# A nanobody against a bacterial 2Fe-2S ferredoxin

A glutamate sits on a helix of this gammaproteobacterial 2Fe-2S ferredoxin, with an arginine next door and a phenylalanine one turn away. It marks a site where charged and greasy side chains lie close together. The structures and binding outcomes described here are all computational predictions, not measurements.

Target: MAKIIFKRGDETFDINMPEGARVVHAAHKLKLPEIPADCRGQCQCGTCHVHVDPSWLDKINPMDLDSMELFLLERSKNYDEKYSRLSCEIYITEKLDGLTLNLVDDNIKK

Starting nanobody: QVQLVESGGGLVQAEGSLRLSCLVSGDTFSEDSLGWYRQAPGKQREFVARISSLDRTYYADSVRGRFTISKDNSKKTLYLQMGSLQPEDTAVYYCRLRSFGLYWGQGTQVTVSS

Predicted complex (target, then binder):
Amino acid sequence: MAKIIFKRGDETFDINMPEGARVVHAAHKLKLPEIPADCRGQCQCGTCHVHVDPSWLDKINPMDLDSMELFLLERSKNYDEKYSRLSCEIYITEKLDGLTLNLVDDNIKK
Amino acid sequence: QVQLVESGGGLVQAEGSLRLSCLVSGDTFSEDSLGWYRQAPGKQREFVARISSLDRTYYADSVRGRFTISKDNSKKTLYLQMGSLQPEDTAVYYCRLRSFGLYWGQGTQVTVSS
Repeated sequence: MAKIIFKRGDETFDINMPEGARVVHAAHKLKLPEIPADCRGQCQCGTCHVHVDPSWLDKINPMDLDSMELFLLERSKNYDEKYSRLSCEIYITEKLDGLTLNLVDDNIKK
Repeated sequence: QVQLVESGGGLVQAEGSLRLSCLVSGDTFSEDSLGWYRQAPGKQREFVARISSLDRTYYADSVRGRFTISKDNSKKTLYLQMGSLQPEDTAVYYCRLRSFGLYWGQGTQVTVSS
């Protein structure tokens, strides 16, 4: 089990997830509007965008510059070269207990 | 069906300039992430530059300030303007297209003499 933490400004949302789950599944269980369940975590729609907390960047699986993930991320105005990941591409391990993600407003209607 | 054809490589003197072109045939060009990579003899292929579908540009530190990536959507052509060339820039340069698929060109040789 690992605790996954999402932040929206000063608000914090967390949930315990089993090893082998993906971060997007945690967001869906929490029903976070920033991460809708439209593509079922298949990483083809880019809706699961998060910014990874700087202290966790070294501990998650790396992103390849040739990946579909990067292609989808670069379509977002909130893309940050250092911190952006698709939560559907982050696999939960016991080493990620306390993993912290910042929510972005890509999918928030105004 | 997606094909990438590089051109514009050749022999150039140090401090010289070259402009590489990559003609893309196939599906959509303007929605793709496009880039240049290079491979020197005995080394792994390395990133040079990319341009996103939102026209944001990114460069390897070794080429920042000397190279400029650009594209022309109407001609479906990706460019790399290379300035202040040094012998260390000698490599085969590859065009890359990332969409839902990943496509590479066959490469064009750039040789920079001292």

Numbering runs sequentially along each chain, without an antibody scheme. The glutamate is target E74, in a helical stretch with M68, L70, F71 and R75, flanked by loops bearing L65, D66, S67, Y79 and E81. Each variant changes the binder and is compared with the template, the best design so far.

## 1. S30D/R98M/L102I

S30D/R98M/L102I is expected to reduce affinity. In the starting template, CDR3 residue R98 hydrogen-bonds to the backbone of target D66 and lies along S67, M68 and F71. Binder L102 touches D66, while S30 has no steady partner. Methionine cannot donate that hydrogen bond, but the variant has no reliable pose and the three effects cannot be separated.

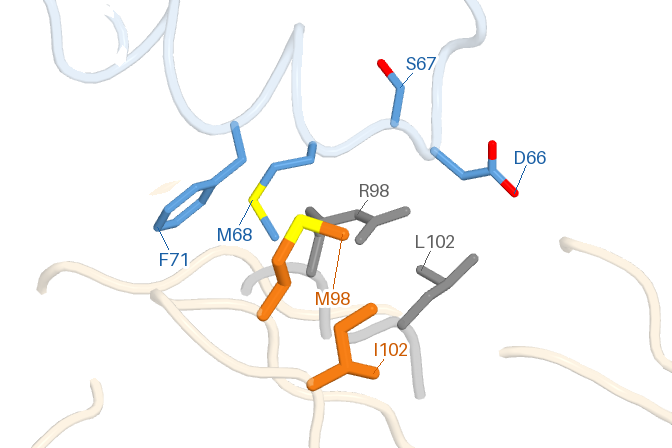
R98M and L102I near target D66, S67, M68 and F71, with old side chains gray, new ones orange and target residues blue. Only one of the repeated predictions is pictured each time, with dashes for its possible hydrogen bonds; the text goes by what most predictions agree on, which may be fewer bonds.

## 2. S52N/Y58I/R96W

With S52N/Y58I/R96W, enhanced affinity is expected, and this becomes the template. In CDR2, N52 adds a hydrogen bond to target E74, which serine only leaned against. I58 meets target L65, whereas tyrosine met Y79 and E81. In CDR3, W96 rests against target D66, giving up arginine's hydrogen bond to the L65 backbone. Binder R50 now makes that bond and lies against L65, and framework Y37 reaches D66. The gain belongs to the set as a whole.

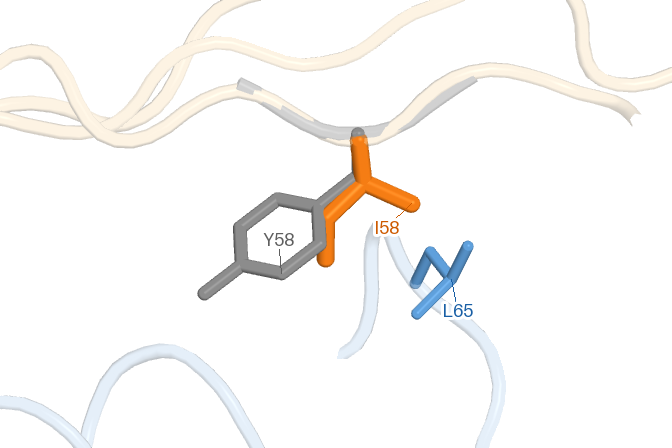
Y58I beside target L65, with the old binder superposed on the new pose.

## 3. R50L

R50L is expected to reduce affinity sharply. This CDR2 arginine spans the site, forming a salt bridge with target E74, hydrogen-bonding to the L65 backbone and contacting L65 and L70. Leucine offers neither polar interaction, which probably explains why no convincing pose emerges.

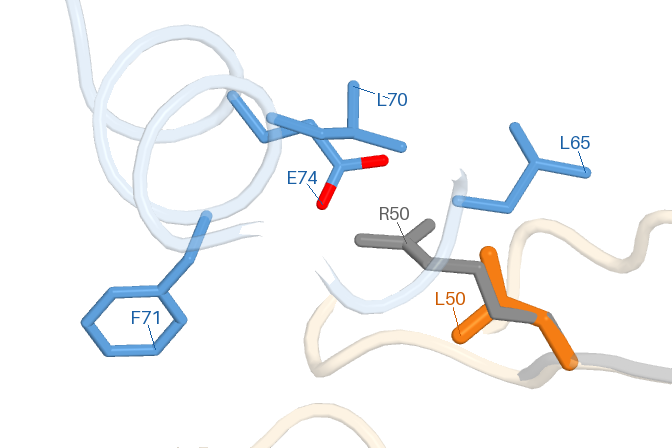
R50L near target L65, L70, F71 and E74, with the variant placed on the template's pose.

## 4. W96R

A large drop in affinity is expected from W96R. The indole's contact with target D66 goes, and the placement of the binder becomes uncertain. Arginine served here in the starting design, so the preference for tryptophan seems to depend on N52, I58 or both.

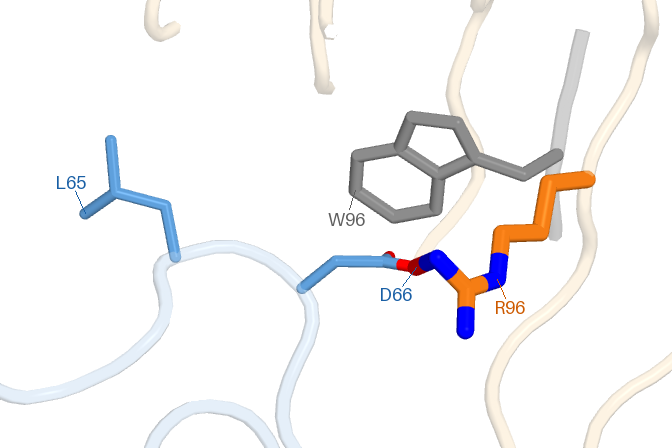
W96R beside target L65 and D66.

## 5. R98M/S99A/L102P

For R98M/S99A/L102P, the expectation is greatly reduced affinity. These CDR3 changes remove R98's hydrogen bond to target D66, replace a serine that grazes M68 and F71, and put proline where leucine meets D66. Proline might also distort the loop, but without a dependable pose the cause stays open.

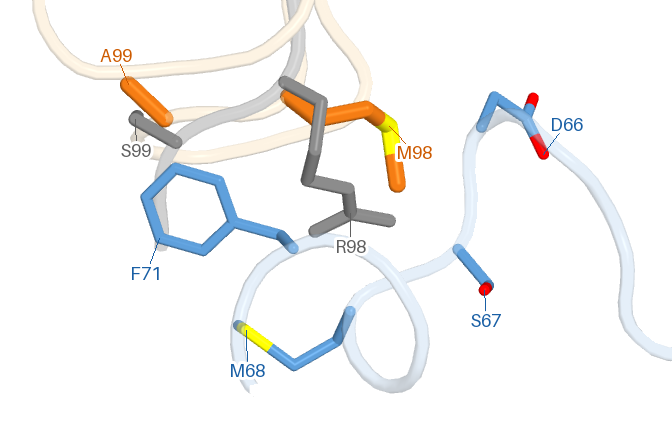
R98M and S99A near target D66, S67, M68 and F71, overlaid on the template's pose.

## 6. S53F

S53F is expected to enhance affinity and is carried forward. Serine at this CDR2 position makes no lasting contact, whereas phenylalanine lies against target E74 and R75. Both have hydrocarbon stems beneath their charged tips, which plausibly give the ring a surface to cover.

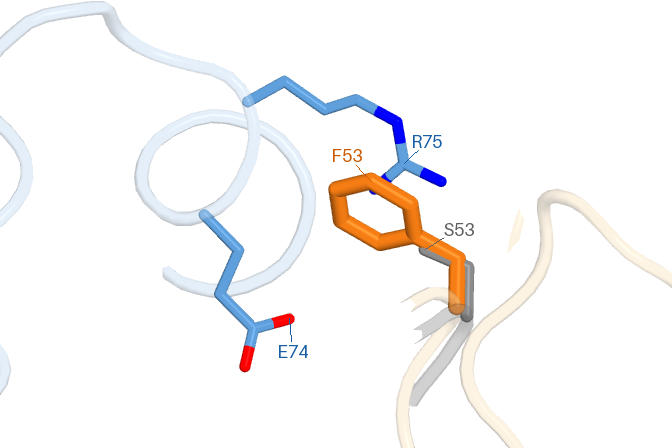
S53F beside target E74 and R75.

## 7. S33Q/R50L/N52L

Affinity is expected to fall steeply with S33Q/R50L/N52L, and the complex cannot be modelled with confidence. The leucines remove R50's salt bridge and N52's hydrogen bond to target E74. Glutamine enlarges a CDR1 serine that only brushes F71 and E74. R50L is already damaging alone, so little can be inferred about the other changes.

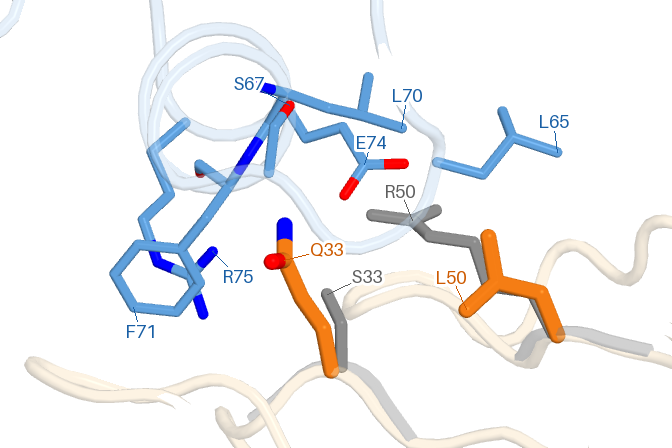
R50L and S33Q near target L65, L70, F71 and E74, with the variant set on the template's pose.

## 8. R50V

R50V brings a large expected reduction in affinity. Like leucine, valine can neither pair with target E74 nor hydrogen-bond to the L65 backbone, and no clear pose results. Arginine's reach and polar tip both appear to matter.

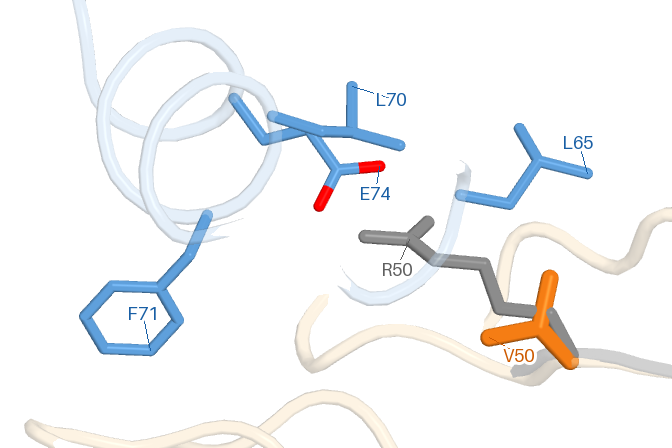
R50V near target L65, L70, F71 and E74, superposed on the template's pose.

## 9. R98L

With R98L, affinity is expected to be much reduced. Arginine runs along target D66, S67, M68 and F71 while hydrogen-bonding to the D66 backbone. Leucine is shorter and has no side-chain donor, a likely reason the binder finds no settled position. This fits the losses with R98M, although methionine is never tried alone.

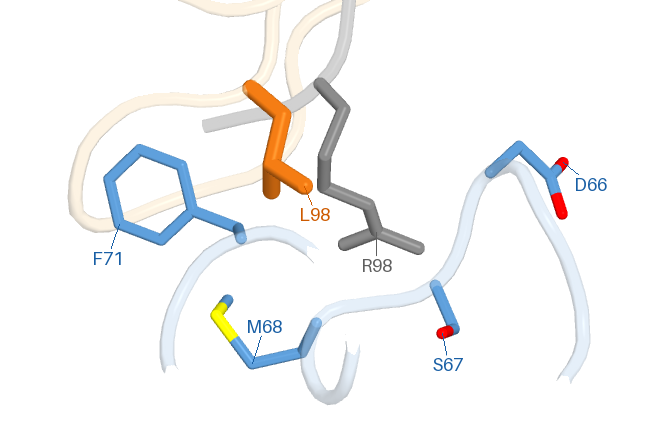
R98L beside target D66, S67, M68 and F71.

## 10. S33D

S33D is expected to reduce affinity substantially. Where serine skims target F71 and E74, aspartate forms a salt bridge with R75 but also brings its negative charge close to E74. Binder R50 meanwhile loses its hold on target L65 and L70, including the backbone hydrogen bond. The repulsion and that disturbance apparently outweigh the new ion pair.

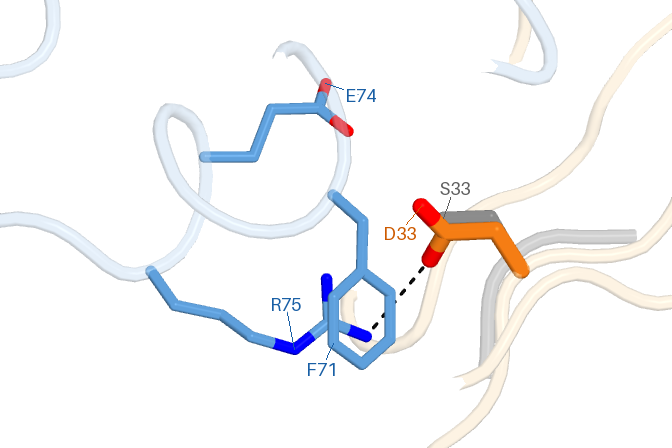
S33D beside target F71, E74 and R75.

## 11. I58M

I58M is expected to leave affinity about the same, so the template keeps isoleucine. Both side chains nestle against target L65, suggesting that this nonpolar contact tolerates some variation in shape.

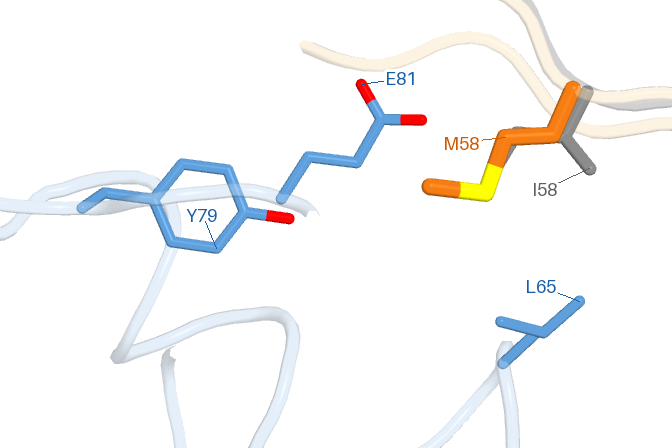
I58M with target L65, Y79 and E81.

## 12. F53A

Reduced affinity is expected for F53A. The ring's contacts with target E74 and R75 disappear, and alanine makes no steady ones of its own. Together with the earlier serine, this suggests that small side chains cannot reach the helix from here.

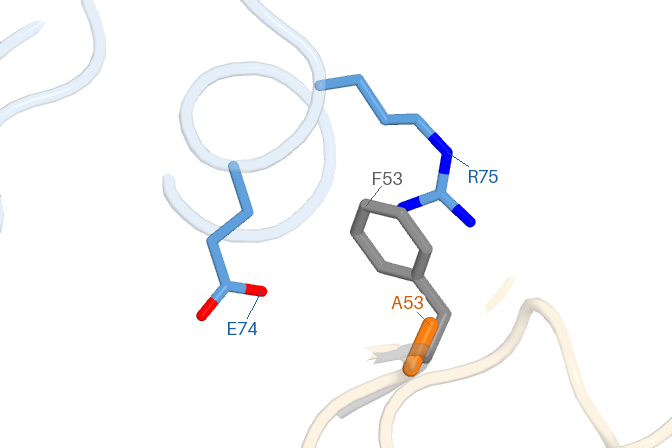
F53A beside target E74 and R75.

## 13. N52S/F53S/G101S

N52S/F53S/G101S is expected to reduce affinity by a wide margin. The hydrogen bond from N52 and the cover from F53 give way to glancing contacts, S52 with target E74 and S53 with R75. Binder S33 picks up a hydrogen bond to E74, evidently too little to compensate. CDR3 position 101 has no steady contact either way, though replacing glycine could affect the loop.

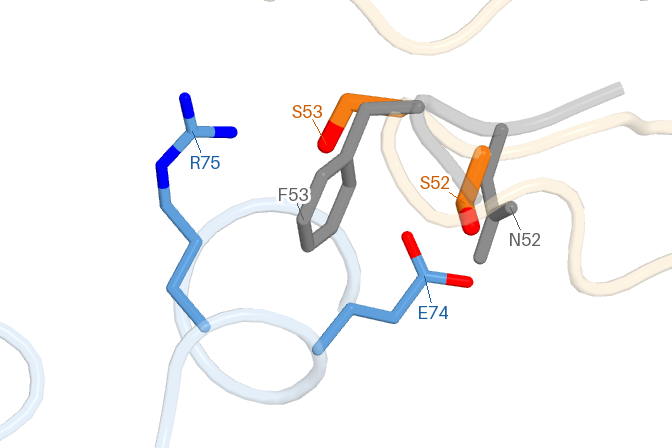
F53S and N52S beside target E74 and R75.

## 14. D32A

For D32A, enhanced affinity is expected, and it joins the template. The CDR1 aspartate lightly touches target F71 and R75, and alanine retains only the touch on F71. Neighboring binder E31, however, regains the salt bridge with R75 seen in the starting design. The benefit is probably indirect, with the smaller, neutral residue letting E31 settle into place.

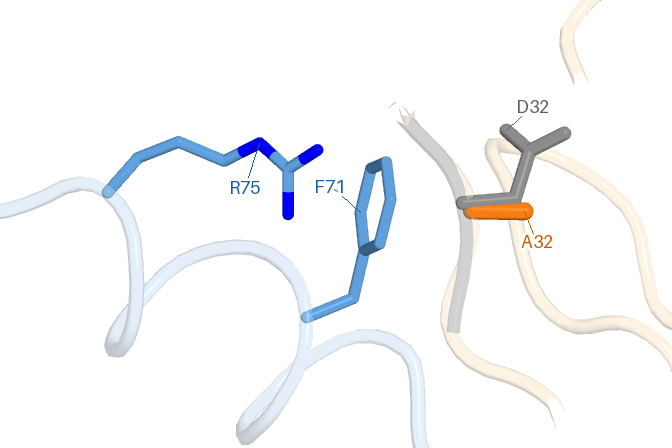
D32A beside target F71 and R75.

## 15. E31Y/S33N/R56E

A major reduction in affinity is expected with E31Y/S33N/R56E. Tyrosine cannot keep E31's salt bridge to target R75, and asparagine adds bulk near F71 and E74. In CDR2, R56 pairs with target E81, so glutamate could turn attraction into repulsion. No trustworthy pose is available to show which matters most.

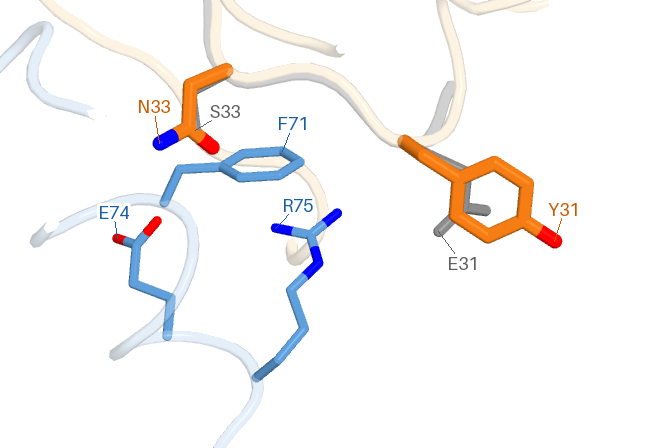
E31Y and S33N near target F71, E74 and R75, overlaid on the template's pose.

## 16. F53W/R98Q/F100W

F53W/R98Q/F100W is expected to reduce affinity markedly, and its binding mode is unresolved. Larger rings replace F53, against target E74 and R75, and CDR3 residue F100, against M68 and F71. Glutamine lacks R98's charge and reach toward target D66. The loss agrees with the other changes at 98, but either tryptophan could contribute.

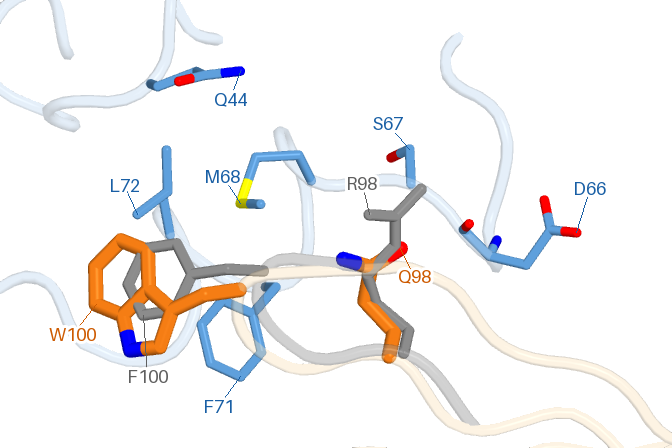
R98Q and F100W near target D66, S67, M68, F71 and L72.

## 17. A32Y

With A32Y, a large reduction in affinity is expected. Tyrosine makes fuller contact with target F71 than alanine does, but binder E31 loses its salt bridge to R75. That bridge is also missing just before D32A, suggesting that a small neutral residue here best accommodates it.

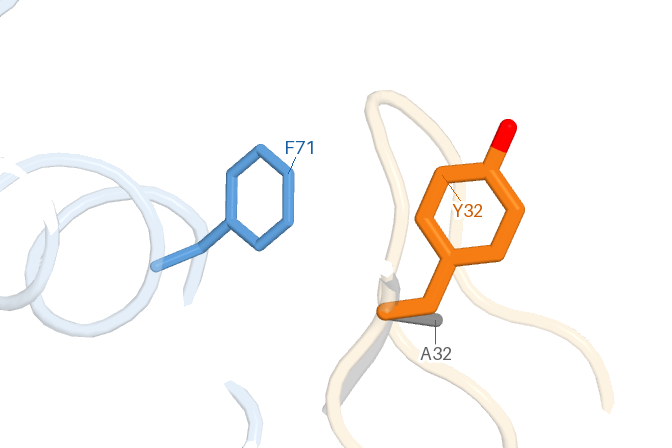
A32Y beside target F71.

## The resulting design

The best design carries D32A/S52N/S53F/Y58I/R96W. Its affinity is expected to be greatly enhanced over the start, although confidence in the modelled interface is only moderate.

Final nanobody: QVQLVESGGGLVQAEGSLRLSCLVSGDTFSEASLGWYRQAPGKQREFVARINFLDRTIYADSVRGRFTISKDNSKKTLYLQMGSLQPEDTAVYYCWLRSFGLYWGQGTQVTVSS

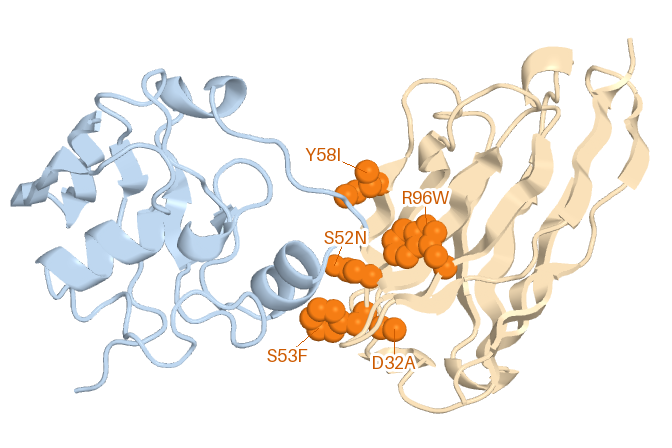
The whole final complex, with the target pale blue, the binder pale orange and side chains that differ from the start as orange spheres.

## What this target wants

The predictions favor arginines at binder positions 50 and 98, combining long contact surfaces with hydrogen bonds to the backbone of target L65 and D66. R50 also pairs with target E74, supported by a hydrogen-bonding asparagine at 52 and a phenylalanine at 53 covering E74 and R75.

On the target's loop, they favor isoleucine or methionine at binder 58 against L65 and, in this background, tryptophan at 96 against D66. Alanine at binder 32 appears to help E31 pair with target R75. Binder R56 pairs with target E81, and F100 covers M68 and F71, though neither is changed in isolation.

The predictions argue against aliphatic replacements for R50 or R98, an acid at 33 beside target E74, a small side chain at 53, and a bulky or acidic one at 32.